# Tuning a minibinder against an OmpR/PhoB-type domain

The target was an OmpR/PhoB-type domain-containing protein from Alicyclobacillus. The site in question lay mostly on helices, drawing on one stretch near the start of the chain and another at its end.

Target sequence: MRSGKEILLSDMEFRLLDELFRKRNQIVPTSDLIYALWNTVPTACRANLANLIYRLRNHLGDRSLIVSVHGVGYMLRVSQDYLERIVNQMVTMVVA

The starting design was a 64-residue minibinder that could not be placed on the target with confidence.

Starting sequence: MSWQEVAAEILDEKGVPLPEELRSPDSTWGDLFRFLRENFDRKLARQTLETTRMRYEVLRDREQ

Backbone model:
Amino acid sequence: MRSGKEILLSDMEFRLLDELFRKRNQIVPTSDLIYALWNTVPTACRANLANLIYRLRNHLGDRSLIVSVHGVGYMLRVSQDYLERIVNQMVTMVVA
Amino acid sequence: MSWQEVAAEILDEKGVPLPEELRSPDSTWGDLFRFLRENFDRKLARQTLETTRMRYEVLRDREQ
């Protein structure tokens, strides 16, 4: 058993990251995220989105990179530190 | 910093050197993706391409 620090995101996790990255440093409404990811009404998938955010946060290695704005949505914070962390998590692959 | 230099840096971390023809300013993102698909499965190739784009966009914006 050989574990590395390299993480490959699931398809849905990567799609979430991409949606947040496209509007980086801006709050993306929960409804917009649900529509982009599942093409459905917002109330159908709020729990699914919260779980996906949780998993993405864990894989990024710093839970502060994704900001929850209560009652509004989520934002990906991009700074010099963020660039280094995202690249490290996504450029290397963990064999699982 | 050019997107080709960013791609080369990322591929070095994966142990797959970027071919010299792709280091040319004339190369395109499409050329990169075709190379990635020849060397990696679909998921890894897609995520490598997109993380290269993300890194490049952040670096480019910082230079503004």
């Amino acid at each position: 058993m050989r574990s590395g620090k390299e993480i490959l995101l699931s398809d849905m996790e990567f799609r979430l990251l991409d949606e947040l990255f496209r509007k980086r440093n801006q709050i993306v409404p929960t409804s917009d995220l649900i529509y982009a990811l599942w093409n459905t009404v917002p109330t159908a998938c709020r729990a699914n989105l919260a779980n996906l955010i949780y998993r993405l946060r864990n894989h990024l290695g710093d839970r502060s990179l994704i900001v929850s704005v209560h009652g509004v949505g989520y934002m990906l914070r991009v700074s010099q530190d963020y660039l280094e962390r995202i690249v490290n998590q996504m450029v290397t692959m963990v064999v699982a | 910093m050019s997107w080709q230099e960013v791609a080369a840096e990322i591929l070095d971390e994966k142990g797959v050197p970027l071919p010299e023809e792709l280091r040319s300013p004339d190369s395109t993102w499409g050329d990169l993706f075709r190379f990635l698909r020849e060397n990696f499965d679909r998921k890894l190739a897609r995520q490598t391409l997109e993380t290269t784009r993300m890194r490049y966009e952040v670096l480019r914006d910082r230079e503004q």

All structures and binding outcomes here were computed, not measured. Every mutation was made in the binder, and each mutant was built from and compared with the baseline, the best design up to that point.

## 1. Positions 58 and 59

With valine 58 changed to leucine and leucine 59 to methionine, predicted affinity was roughly maintained. This mutant did have a defined placement: in the binder's third helix, Leu58 rested against the target's Phe21, Arg24, Leu83 and Glu84, while Met59 only grazed Glu84. Those contacts brought no clear advantage, and the starting design remained the baseline.

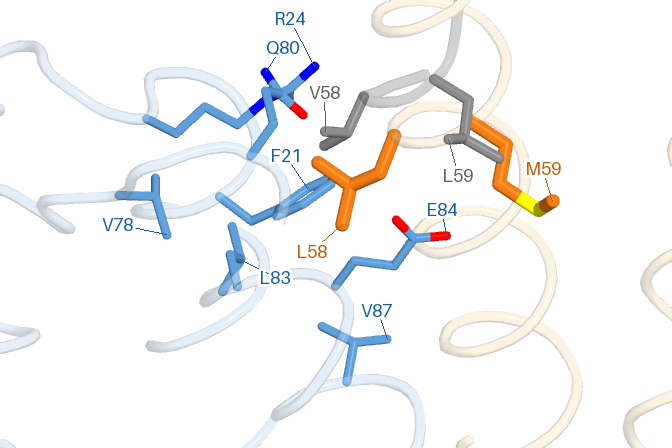
Valine 58 to leucine and leucine 59 to methionine near the target's Phe21, Arg24, Leu83 and Glu84, with old side chains gray, new ones orange and target residues blue. Only one of the repeated predictions is pictured each time, with dashes for its possible hydrogen bonds; the text counts only contacts that most of the models share.

## 2. Position 43

Lysine 43 was changed to phenylalanine, and the modelled outcome for binding was a decline. An aromatic ring replaced a flexible positive charge in the third helix, but neither version settled convincingly on the target, so no contact could explain the loss. Lys43 stayed.

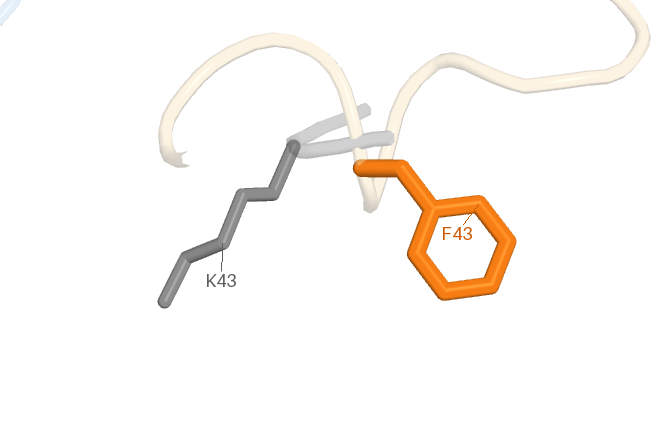
Lysine 43 to phenylalanine, with the old binder overlaid on the new pose and no target residue close enough to draw.

## 3. Position 62

The predicted effect of arginine 62 to methionine was negative. Methionine kept a long side chain near the end of the third helix but gave up the charge. With the placement still uncertain, the cause was unclear, and the mutation was dropped.

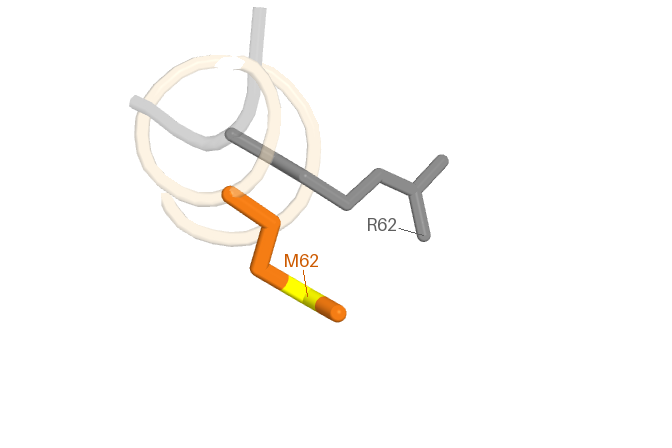
Arginine 62 to methionine, with the old binder overlaid on the new pose and no target residue in range.

## 4. Positions 43 and 59

On this prediction, lysine 43 to phenylalanine with leucine 59 to isoleucine made binding weaker. Phe43 had already fared poorly alone, and adding a branched isoleucine farther along the helix did not rescue it. No reliable interface emerged, and the baseline stood.

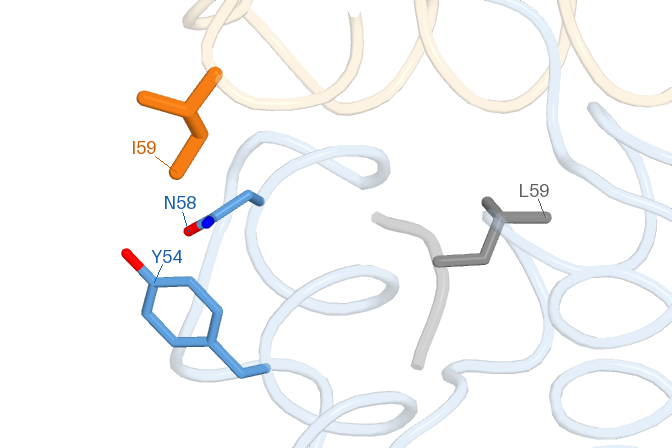
Leucine 59 to isoleucine near the target's Tyr54 and Asn58, with the old binder overlaid on the new pose.

## 5. Positions 13 and 55

The mutant carrying glutamate 13 to phenylalanine and arginine 55 to methionine showed reduced binding in the model. Charged residues in the first and third helices became hydrophobic, yet the binder still found no dependable position on the target. Neither mutation was kept.

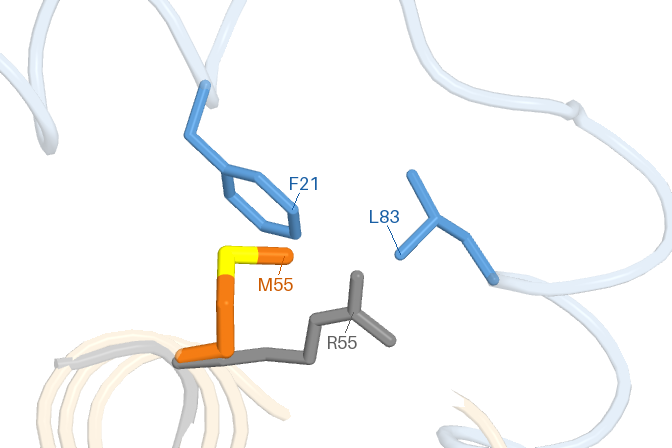
Arginine 55 to methionine near the target's Phe21 and Leu83, with the old binder overlaid on the new pose.

## 6. Positions 13 and 55

With glutamate 13 changed to glutamine and arginine 55 to asparagine, predicted affinity decreased, and this pair was also discarded. Polar replacements had lost ground just as hydrophobic ones had. Removing one or both charges may have mattered, but there were no trustworthy contacts to check.

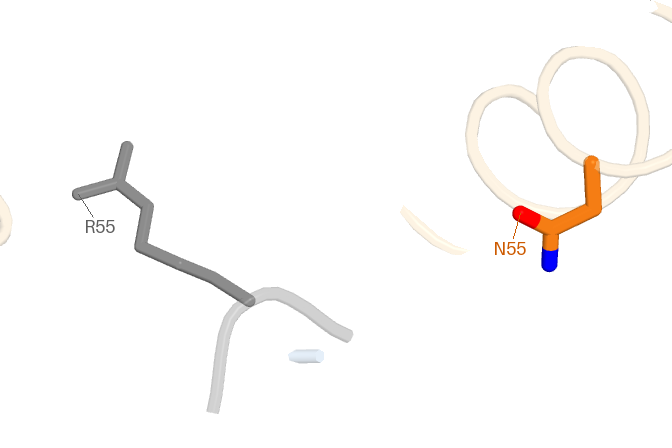
Arginine 55 to asparagine, with the old binder overlaid on the new pose and no target residue nearby.

## 7. Position 62

Arginine 62 was changed to glutamine, and the computed outcome was little change in binding. Since glutamine is also uncharged, charge loss alone seemed not to explain methionine's decline here. The binder's placement remained unresolved, and Arg62 stayed.

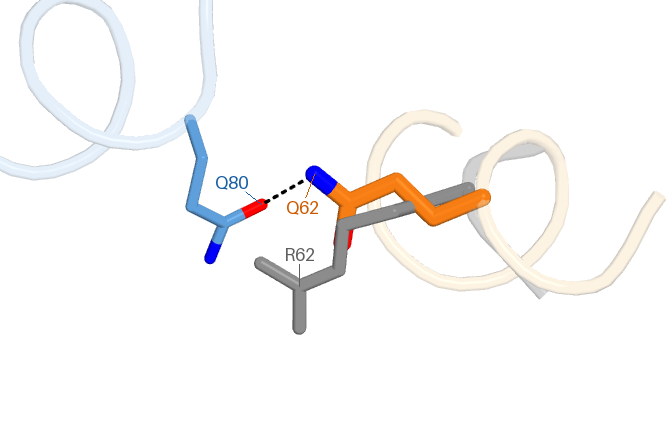
Arginine 62 to glutamine near the target's Gln80.

## 8. Position 50

The predicted effect of glutamate 50 to isoleucine was strongly positive. The binder now docked with confidence, and Ile50, midway along the third helix, lay against the target's Phe14 and Asp18.

A glutamate in that spot would have pressed a negative charge against both an aromatic ring and another acid. Isoleucine probably removed that conflict while giving the ring a hydrophobic partner. This mutant became the baseline.

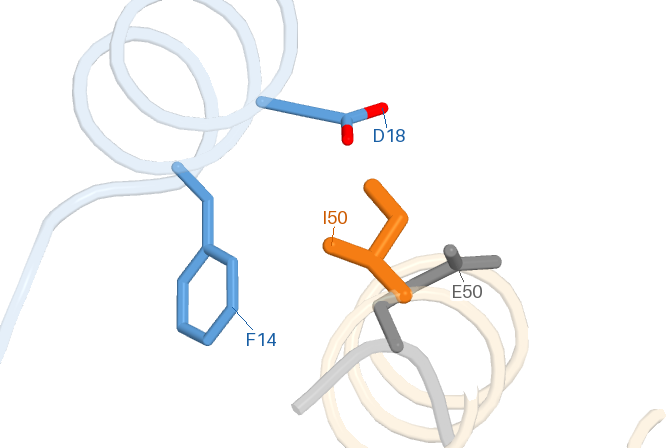
Glutamate 50 to isoleucine beside the target's Phe14 and Asp18.

## 9. Position 20

On this prediction, glutamate 20 to alanine made binding essentially no different. The position sat in a binder loop and had no lasting contact with the target in either form, which fitted the neutral result. Glu20 was retained.

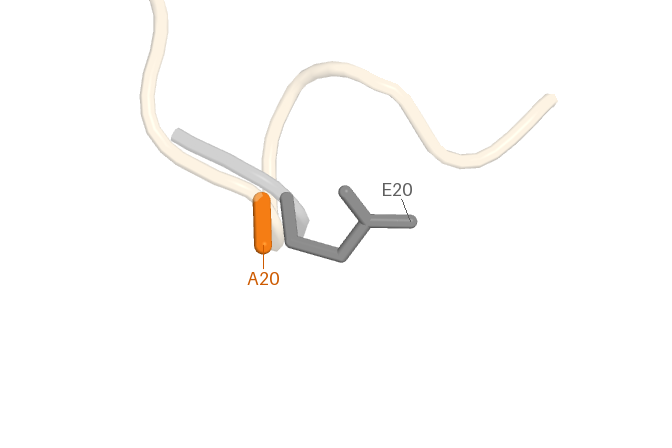
Glutamate 20 to alanine, with no target residue close enough to draw.

## 10. Positions 50 and 53

The mutant with isoleucine 50 to valine and arginine 53 to serine showed greatly reduced binding in the model, and its docking became uncertain. In the baseline, Ile50 covered the target's Phe14 and Asp18, while Arg53 formed a salt bridge with Asp18 despite lying near the target's positive Arg22.

Valine offered less hydrophobic surface, and serine had neither arginine's reach nor its charge. Either could have been responsible, and both were rejected.

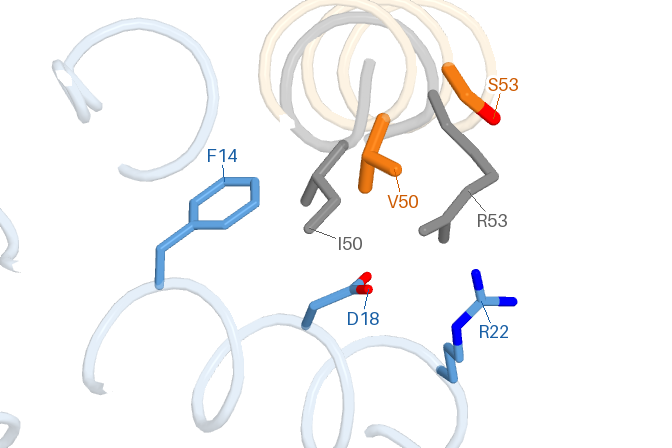
Isoleucine 50 to valine and arginine 53 to serine near the target's Phe14, Asp18 and Arg22.

## 11. Positions 14 and 44

With lysine 14 changed to methionine and leucine 44 to lysine, predicted affinity increased. In the first helix, Lys14 had only brushed the target's Thr92, whereas Met14 nestled against Val94 and Val95, natural partners for a nonpolar chain. In the third helix, Lys44 traded leucine's packing on the target's Met93 and Val94 for a hydrogen bond to the Val94 backbone.

The binder's Ile10, Glu13 and Thr48 also gained contact with the target's Val91, Val95 and Val94, respectively. The pair apparently seated the target's last helix more snugly, though the credit could not be divided. Both mutations entered the baseline.

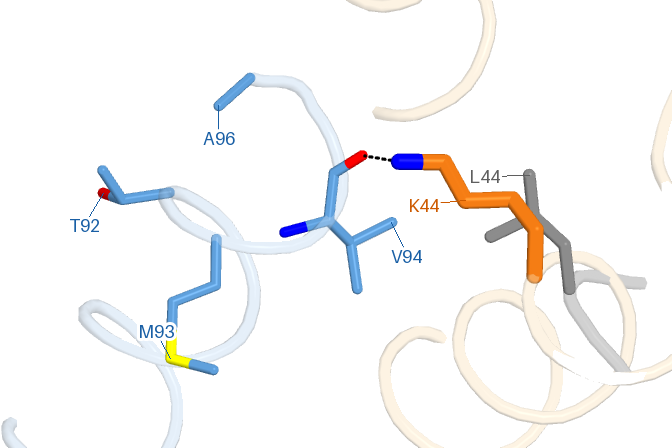
Leucine 44 to lysine near the target's Thr92, Met93, Val94 and Ala96.

## 12. Position 44

Lysine 44 was changed to isoleucine, and the modelled outcome was a decline in binding. Isoleucine's side chain could not donate the hydrogen bond to the target's Val94 backbone and hardly reached Met93. The binder's Ile10, Glu13 and Met14 also lost their respective contacts with the target's Val91, Val95 and Val94. This suggested that Lys44 helped hold the target's end where the first helix could reach it, and the lysine stayed.

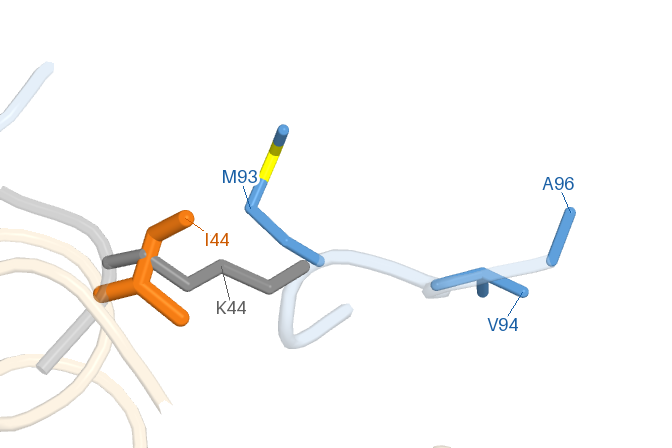
Lysine 44 to isoleucine near the target's Met93, Val94 and Ala96.

## 13. Positions 51 and 62

The predicted effect of threonine 51 to serine with arginine 62 to leucine was negative. Thr51 had fitted against the target's Met90, Val91 and Val94, but serine, a methyl group smaller, kept only Val91. Leu62 leaned on the target's Gln80 in place of arginine's salt bridge with Glu84.

The binder's Arg55 gained contact with the target's Val91, evidently too little to offset the thinner packing, the lost charge pair or both. The baseline was unchanged.

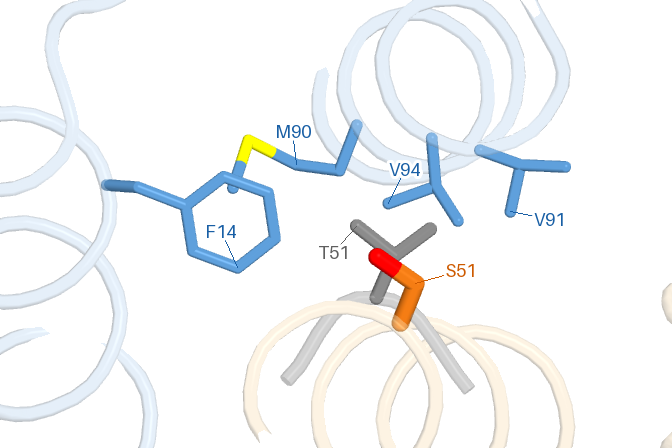
Threonine 51 to serine among the target's Phe14, Met90, Val91 and Val94.

## 14. Positions 44 and 57

On this prediction, lysine 44 to asparagine with glutamate 57 to asparagine made binding much weaker. The short Asn44 lost the bond to the target's Val94 backbone and just skimmed Met93. Asn57 still met the target's Phe21 but lacked glutamate's salt bridge with Arg24.

The binder's Glu13, Thr48 and Thr51 also slipped off the target's Val95, Val94 and Met90, respectively. Losing polar anchors at both ends of the interface could explain the size of the drop. Neither mutation was kept.

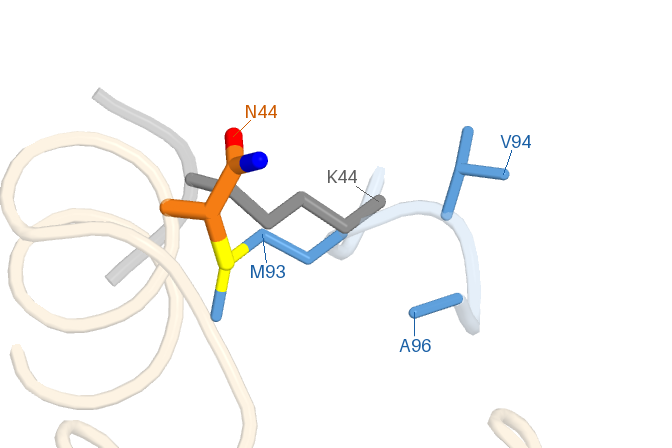
Lysine 44 to asparagine near the target's Met93, Val94 and Ala96.

## 15. Positions 43 and 44

The mutant with lysine 43 to valine and lysine 44 to glutamine showed reduced binding in the model. Val43 touched the target's Asp11, as lysine had. Gln44 lay against the target's Met93 and hydrogen-bonded to its backbone instead of Val94's.

Meanwhile, the binder's Ile10 left the target's Val91, and Glu13 and Met14 left Val95. A bond shifted by one residue seemed a poor substitute, although Val43 may have contributed. Both lysines stayed.

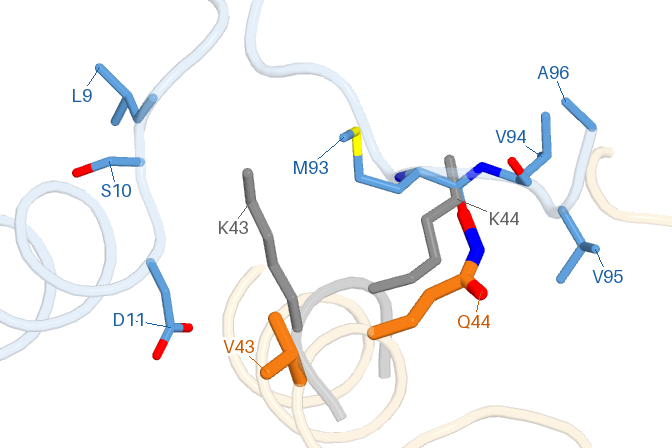
Lysine 43 to valine and lysine 44 to glutamine near the target's Asp11, Met93 and Val94.

## 16. Position 61

With aspartate 61 changed to glutamate, predicted affinity was about maintained. Both acids formed a salt bridge with the target's Arg24, so the extra length appeared to be tolerated. The binder's Arg60 no longer sat close to Arg24, but easing that like-charge encounter brought no clear gain. Asp61 remained.

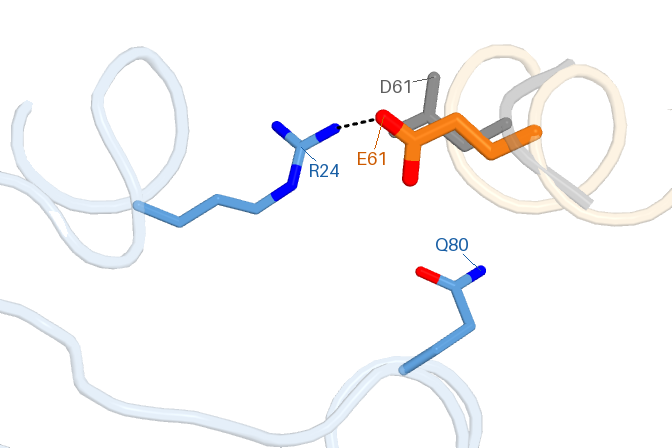
Aspartate 61 to glutamate near the target's Arg24 and Gln80.

## 17. Position 46

Arginine 46 was changed to glutamine, and the computed outcome was a steep decline in binding. Arg46 had lain against the target's Arg15, an apparently awkward meeting of positive charges, yet without it the binder had no reliable placement. Arginines can stack against each other, and the target's nearby Asp11 may have favored a positive charge, but the contacts did not fully explain the drop. Arg46 stayed.

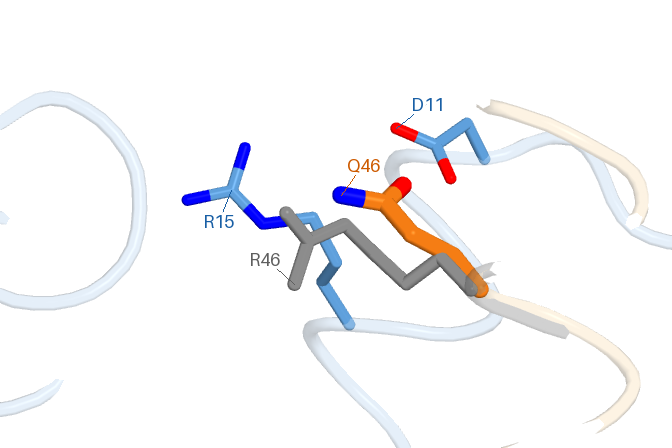
Arginine 46 to glutamine near the target's Asp11 and Arg15, with the mutant overlaid on the earlier design's pose.

## 18. Positions 47 and 48

The predicted effect of glutamine 47 to threonine with threonine 48 to asparagine was strongly negative. Thr47 preserved glutamine's contact with the target's Phe14. Asn48, however, gave up threonine's packing on the target's Val94 and made only glancing contact with Thr92 and Met93.

The binder's Ile10 again lost the target's Val91, and Glu13 and Met14 lost Val95. A polar amide probably suited this valine-rich surface less than threonine's methyl group did, though neither mutation was tested alone. Both were dropped.

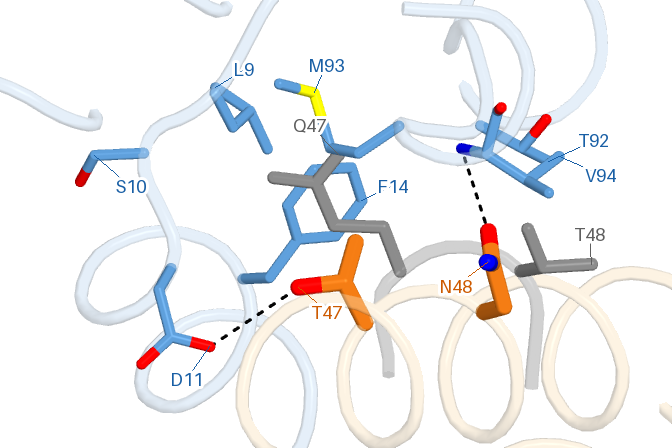
Glutamine 47 to threonine and threonine 48 to asparagine near the target's Phe14, Thr92, Met93 and Val94.

## 19. Positions 13 and 43

On this prediction, glutamate 13 to arginine with lysine 43 to glutamate made binding stronger. Arg13 rested on the target's Val95, as glutamate had. Glu43 kept lysine's contact with the target's Asp11 but brought a like charge close to it, so these contacts did not explain the gain.

In this mutant, the binder's Arg46 formed a salt bridge with Asp11, which may have helped. Both charge reversals were carried forward, with neither credited alone.

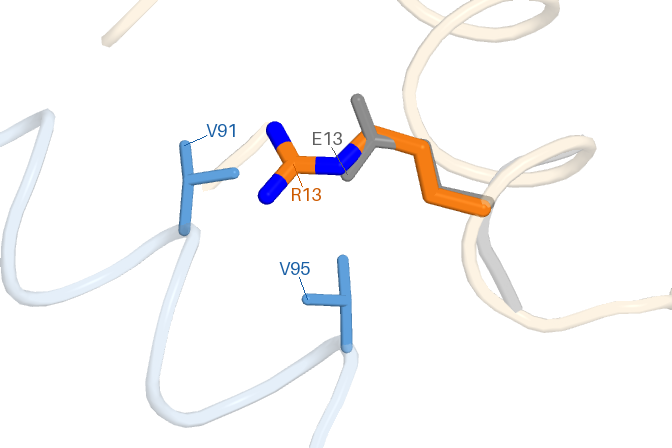
Glutamate 13 to arginine near the target's Val91 and Val95.

## The design and its interface

Mutant 19 was the best design overall, with a confidently modelled interface and far better predicted binding than the start. It carried glutamate 13 to arginine, lysine 14 to methionine, lysine 43 to glutamate, leucine 44 to lysine and glutamate 50 to isoleucine.

Final sequence: MSWQEVAAEILDRMGVPLPEELRSPDSTWGDLFRFLRENFDREKARQTLITTRMRYEVLRDREQ

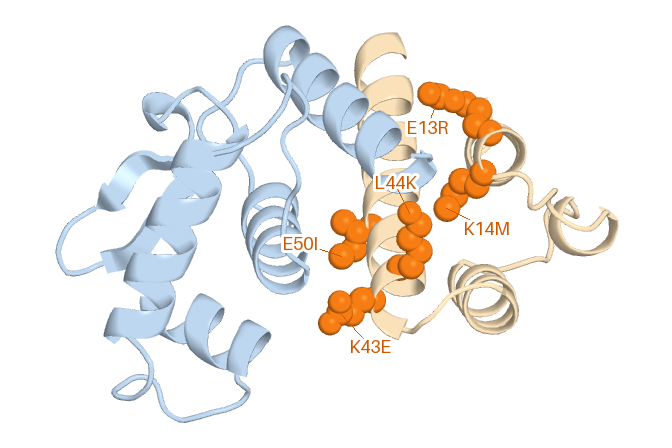
The whole final complex, with the target pale blue, the binder pale orange and side chains that differ from the start as orange spheres.

The predictions favored a binder whose third helix laid a largely hydrophobic strip across the target. The clearest preference was for isoleucine over glutamate at position 50, against the target's Phe14 and Asp18. Alongside it, the binder's Thr51 met the target's Met90, Val91 and Val94, while Met54 and Val58, the former never varied, both covered the target's Phe21 and Val87.

Charged side chains lined that strip. The binder's Arg46 and Arg53 paired with the target's Asp11 and Asp18, its Glu57 and Asp61 with Arg24, and its Arg62 with Glu84. Arg46 had the strongest individual support, and either acid served at 61. At the target's far end, the models favored lysine at binder position 44 to reach the Val94 backbone, with Ile10, Met14 and the long chain of Arg13 covering the target's Val91 and Val95.

The predictions argued against an acid at binder position 50, against replacing Lys44, and against removing Arg46 merely because a like charge sat nearby. With less certainty, since these mutations came in pairs, they also disfavored shrinking positions 50 and 51, putting asparagine at 48, and giving up the salt bridges at 53, 57 and 62.